Substitutions in an antibody Fv against a fimbrial protein

The target is a fimbrial protein from Enterobacteriaceae, possibly a single domain of it: SPCVVNGGDESLAINLGTGIQANTLETSGSTTPWVEKTLTLTDCPASTTSFSVAFAGTDDTDTDFYKNTGTATNLKLELTDDKSEHAYKNGAALKDIAIPSDTHAYDLKLRSRAVATGLVMPGTIEGQVQATFTYQ

The starting Fv, numbered sequentially along each chain, is: VH: QLQLQESGPGLVKPSETLTLTCTVSGGSISVGGILWVWIRQPPGKGLEWIGHIGYSGISSYNPSLKSRVTVSVDTSKNQFSLKLNSVAATDTALYYCARKDVSDNGPWEMIWGQGTLVTVSS VL: QSALTQPASVSGSPGQSITISCTGTSSYGGGLEQVSWYQQHPGKAPELMIYKDSNRPSGVSDRFSGSKSGNTASLTISGLQAEDEADYYCSSPGLGRTRVFGGGTKLTVL

All structures and effects described here come from computation, and none has been measured in an experiment.

The first candidate modifies the starting template through VL Q34->Y, and its predicted affinity holds steady. The glutamine, in CDR-L1, rests against target K83. Tyrosine keeps that contact and adds a hydrogen bond to the backbone of target D82, but the extra bond brings no clear benefit, so the template stays as it is.

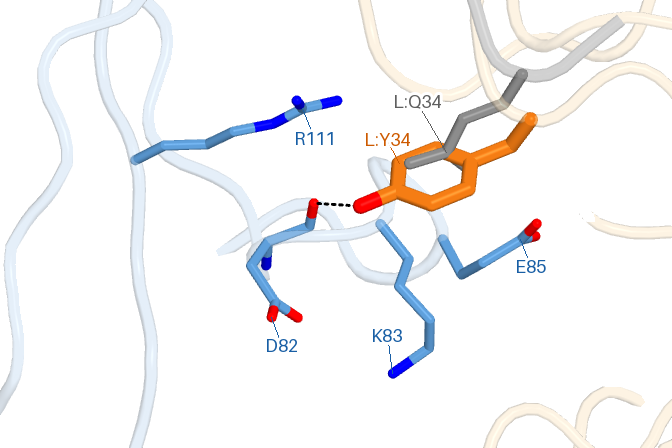
VL Q34->Y near target D82, K83, E85 and R111, with the old side chain in gray, the new one in orange and target residues in blue. In every panel, a dashed line is a polar contact in that particular model; the text goes by what most predictions agree on, which may be fewer bonds.

Set VL G96->H against the template, and predicted binding favors the template by a wide margin. This CDR-L3 glycine makes a backbone hydrogen bond to target E78. With histidine, the Fv cannot be placed reliably on the target. Crowding, or the loss of glycine's backbone freedom, is a plausible cause.

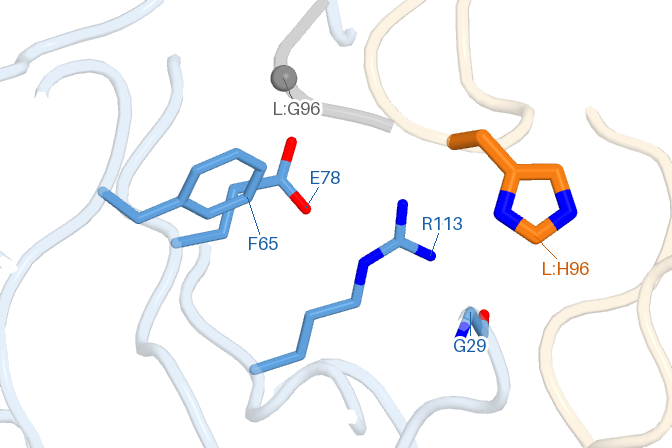
VL G96->H laid onto the template's pose, with target G29, F65, E78 and R113.

Assuming the binder acquires VH Y55->V, the complex is expected to be about as stable as before. The CDR-H2 tyrosine only grazes target K95 and D96, and valine makes no lasting contact. The hydrogen bond from VH H52 to the backbone of target E85 also disappears, at no evident cost.

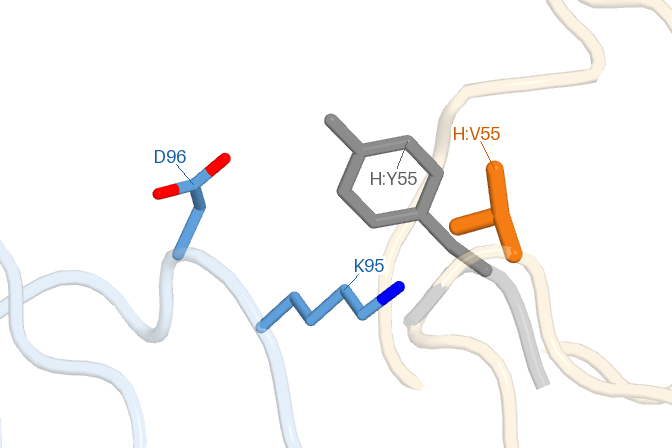
VH Y55->V with target K95 and D96.

With VL R99->Y, modelled affinity stays level. The CDR-L3 arginine forms a salt bridge with target E85, which tyrosine merely brushes. VH H52 again loses its hydrogen bond, and VH I58 comes away from target H86. The salt bridge seems dispensable, perhaps because pairing charges barely repays the cost of taking them out of water.

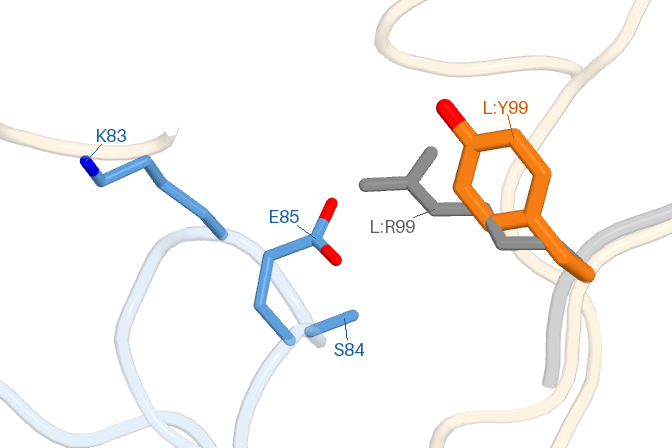
VL R99->Y with target K83, S84 and E85.

Between VL G30->L and the template, the advantage in predicted binding goes to the template. The CDR-L1 glycine lies just within reach of target T31, and the leucine candidate has no dependable pose. That leaves no new contacts to inspect, though the loop may need a small or flexible residue here.

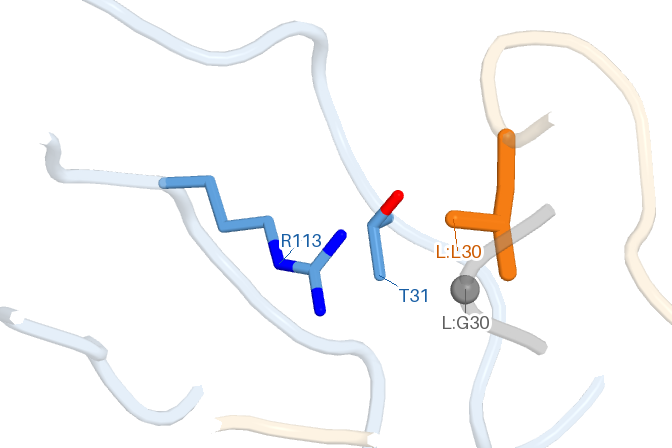
VL G30->L laid onto the template's pose, with target T31 and R113.

If the binder takes on VL L95->H, the complex is predicted to be far less stable. This CDR-L3 leucine sits against target G29 and V115, whereas histidine leaves the binding arrangement uncertain. A polar ring is probably a poor replacement for an aliphatic side chain on this small nonpolar patch.

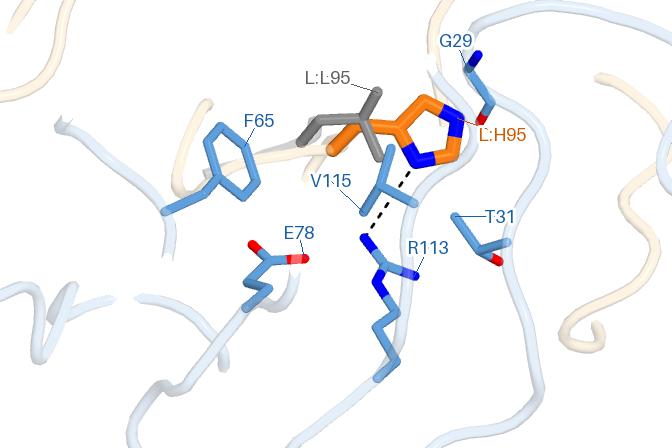
VL L95->H with target G29, T31, F65, E78, R113 and V115.

The substitution VH D104->K reverses a charge in CDR-H3, and predicted affinity hardly moves. Aspartate pairs with target K83 but also lies near the like charge of target D82. Lysine makes no persistent contact, and the VH H52 hydrogen bond drops out. Removing an attraction and a repulsion together may roughly cancel.

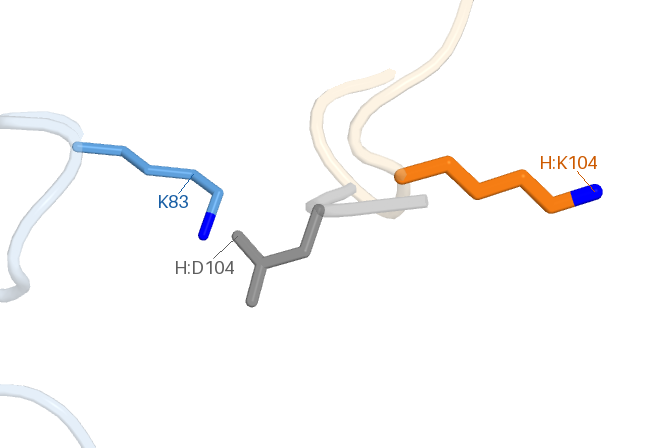
VH D104->K with target K83.

VL Y28->F versus the template gives the candidate the advantage in predicted binding, and it becomes the new template. Neither ring holds a steady contact with the target from this CDR-L1 position, so direct contacts do not explain why removing the hydroxyl helps. Elsewhere, the VH S59 backbone gains a hydrogen bond to target K89, VH D104 settles against target K83, and VL Q34 trades its packing against that lysine for a hydrogen bond to its backbone. VL P93 loses contact with target S84.

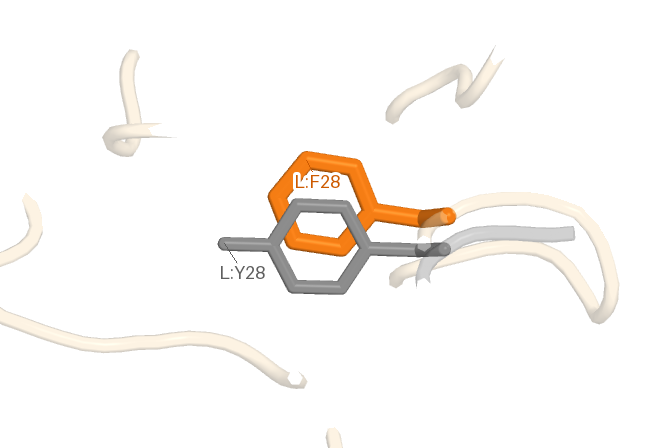
VL Y28->F, with no target residue near enough to draw.

Given both VH G32->D and VL R97->G, the complex is expected to be far more stable, and both enter the template. In CDR-H1, the glycine has no regular partner, while aspartate lightly touches target I97 and A98. In CDR-L3, the arginine lies against target W34, T80 and S84 through A87, hydrogen bonds to target S84 and forms a salt bridge with target E78. However, it also brings its positive charge close to target R111 and R113. Glycine only skims this surface.

Relief of that repulsion, or of crowding, may outweigh the lost contacts, but neither substitution is tested alone, so the credit cannot be assigned. Meanwhile VL F28 now reaches target L25. The recently gained VH S59 bond and VH D104 packing disappear, as does a hydrogen bond from VL E33 to target S84.

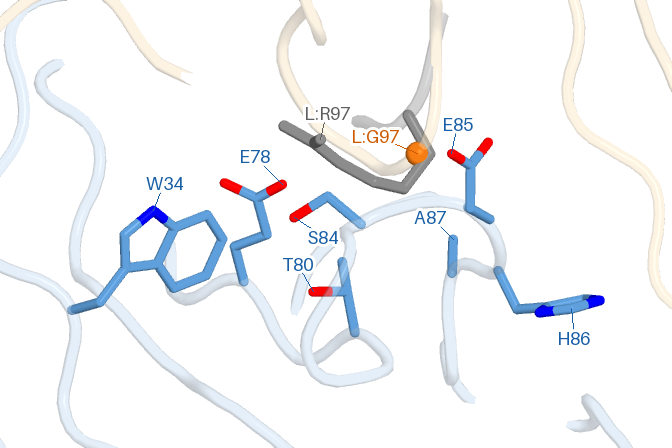
VL R97->G with target W34, E78, T80, S84, E85, H86 and A87.

Modified through VH K100->R, the binder keeps about the same predicted affinity. Either side chain forms a salt bridge from CDR-H3 to target E85, as befits a conservative swap. The VL G29 backbone gains a hydrogen bond to target T31, while VL F28 leaves target L25. The template keeps its lysine.

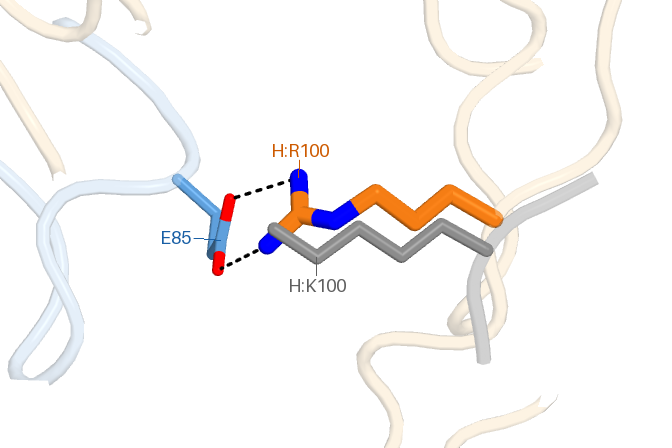
VH K100->R with target E85.

VH W108->K against the template is a tie in computed binding. The CDR-H3 tryptophan makes only glancing contact with target E85, and lysine finds no stable partner despite its complementary charge. VL Q34 picks up a hydrogen bond to the backbone of target K83, without a clear payoff.

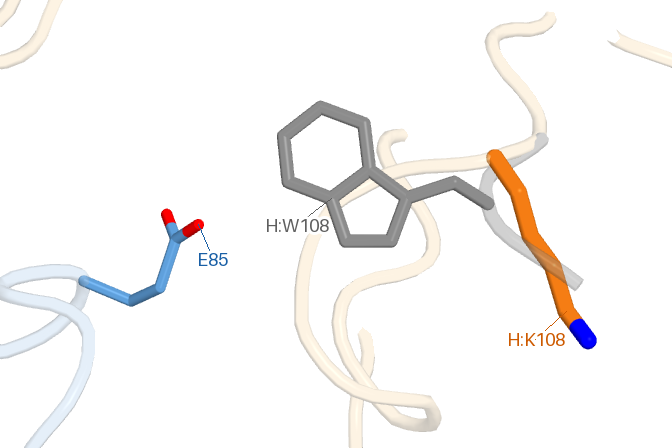
VH W108->K with target E85.

Should the binder acquire VL F28->L, the modelled complex is about as stable as before. Leucine gives up the ring's contact with target L25, while VH D32 gains a hydrogen bond to the backbone of target A98. The ring therefore seems inessential, although phenylalanine stays in the template.

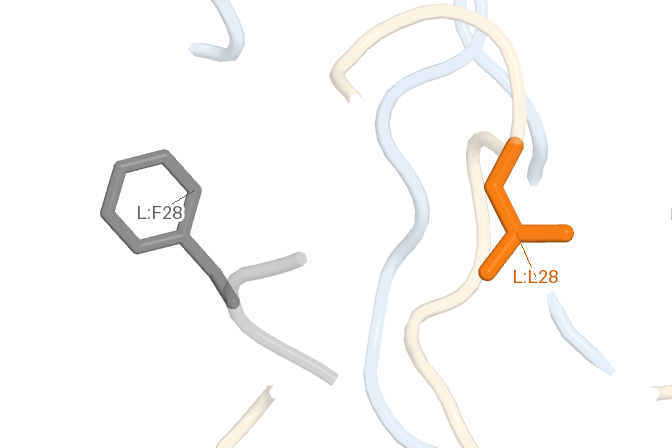
VL F28->L, with the old binder laid onto the new pose and no target residue near enough to draw.

When VH I58->L and VL G96->Y modify the binder together, its predicted affinity falls. In CDR-H2, leucine keeps isoleucine's contacts with target H86, Y88, A92 and L94 but not A93, and VH L35 loses target H86. The tyrosine preserves the backbone hydrogen bond to target E78, adds a hydrogen bond to target D64 and lies against target D64, F65 and A87. These added contacts do not account for the decline, and the pair is not carried forward.

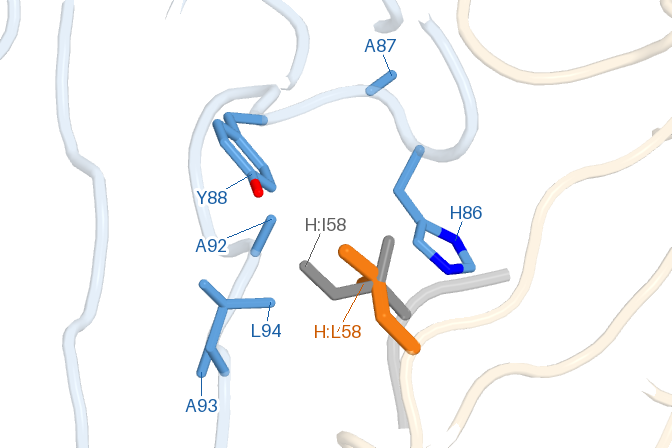
VH I58->L with target H86, A87, Y88, A92, A93 and L94.

Comparing VH D104->K plus VL Q34->Y with the template gives a draw in predicted binding. Tyrosine again keeps the contact with target K83 and bonds to the backbone of target D82. Lysine gives up both the salt bridge to target K83 and the repulsion from D82, and now sits near another positive charge, target K109. Each substitution is neutral alone in the starting design, and combining them here adds nothing.

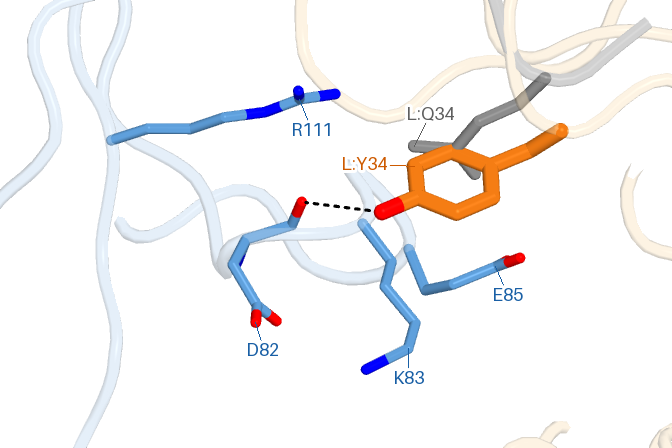
VL Q34->Y with target D82, K83, E85 and R111.

Assuming the binder acquires VL S26->A, the complex is expected to be about as stable as before. The CDR-L1 serine has no consistent partner on the target, and alanine only just reaches target T27. VL F28 slips away from target L25 at no apparent cost. The position probably lies too near the edge of the interface for its hydroxyl to matter, and the template keeps its serine.

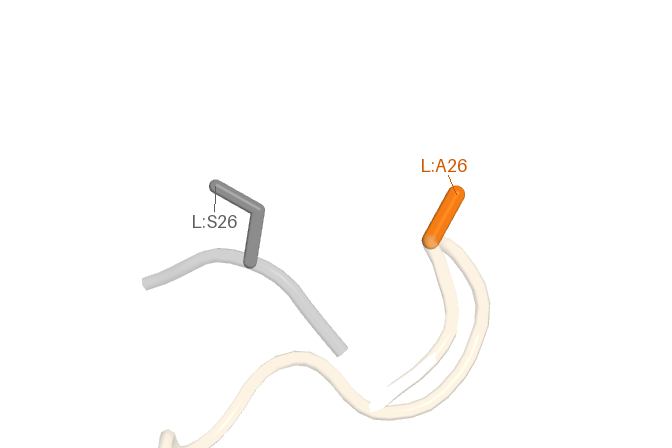
VL S26->A with target T27, the old binder laid onto the new pose.

When the binder is modified through VH I58->L alone, its predicted affinity rises, and this candidate becomes the template. Leucine again covers target H86, Y88, A92 and L94 while releasing A93. VH S60 now hydrogen bonds to target H86 and the backbone of target E85, and VL R99 to the backbone of target S84. VH L35 loses target H86, and both VH K100 and VL R99 lose their salt bridges to target E85. Moving the side chain's branch outward may let the loop sit more comfortably. Since leucine helps by itself, VL G96->Y is the likely liability in the earlier pair.

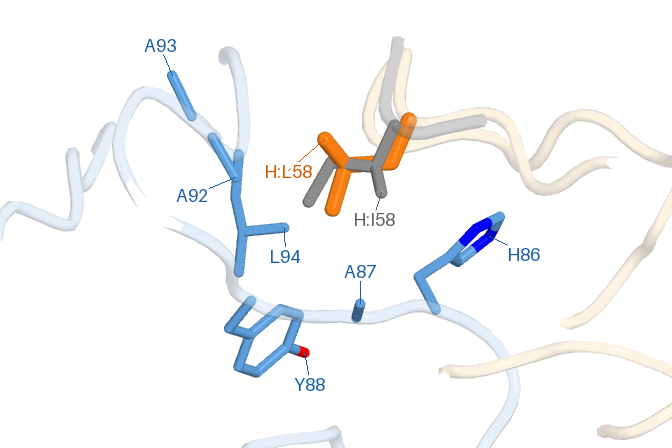
VH I58->L as a single substitution, with target H86, A87, Y88, A92, A93 and L94.

The best design overall carries VH G32->D, VH I58->L, VL Y28->F and VL R97->G. Its interface is modelled with confidence, and it is predicted to bind far better than the start. Its sequence is: VH: QLQLQESGPGLVKPSETLTLTCTVSGGSISVDGILWVWIRQPPGKGLEWIGHIGYSGLSSYNPSLKSRVTVSVDTSKNQFSLKLNSVAATDTALYYCARKDVSDNGPWEMIWGQGTLVTVSS VL: QSALTQPASVSGSPGQSITISCTGTSSFGGGLEQVSWYQQHPGKAPELMIYKDSNRPSGVSDRFSGSKSGNTASLTISGLQAEDEADYYCSSPGLGGTRVFGGGTKLTVL

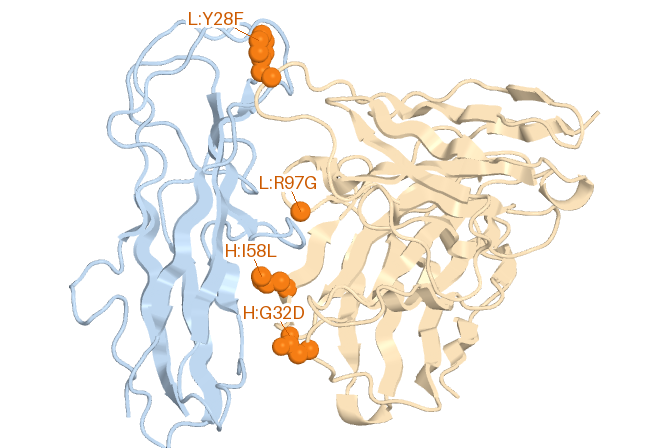
The final complex, with the target in pale blue, the binder in pale orange and side chains that differ from the start as orange spheres.

The predictions favor a binder that combines nonpolar packing with hydrogen bonds along the target's K83 to H86 loop. Leucine is preferred to isoleucine at VH position 58, against target H86, Y88, A92 and L94, and to histidine at VL position 95, which ends up against target F65 and V115. Polar side chains at VH H52, VH S60, VL Q34 and VL R99 bond to the target loop's backbone, while VH L35 and V102 rest against target E85. VH K66 pairs with target D62 and D64, and VL E33 with target R111, though neither position is varied.

The predictions also favor keeping glycine at VL positions 30 and 96, where larger residues fare worse. Glycine at VL position 97 is favored together with aspartate at VH position 32, which suggests avoiding a bulky positive side chain near target R111 and R113. At VL position 28, phenylalanine is preferred to tyrosine, and leucine does about as well as phenylalanine. Salt bridges to target K83 and E85 appear optional, and adding contacts does not by itself improve predicted binding.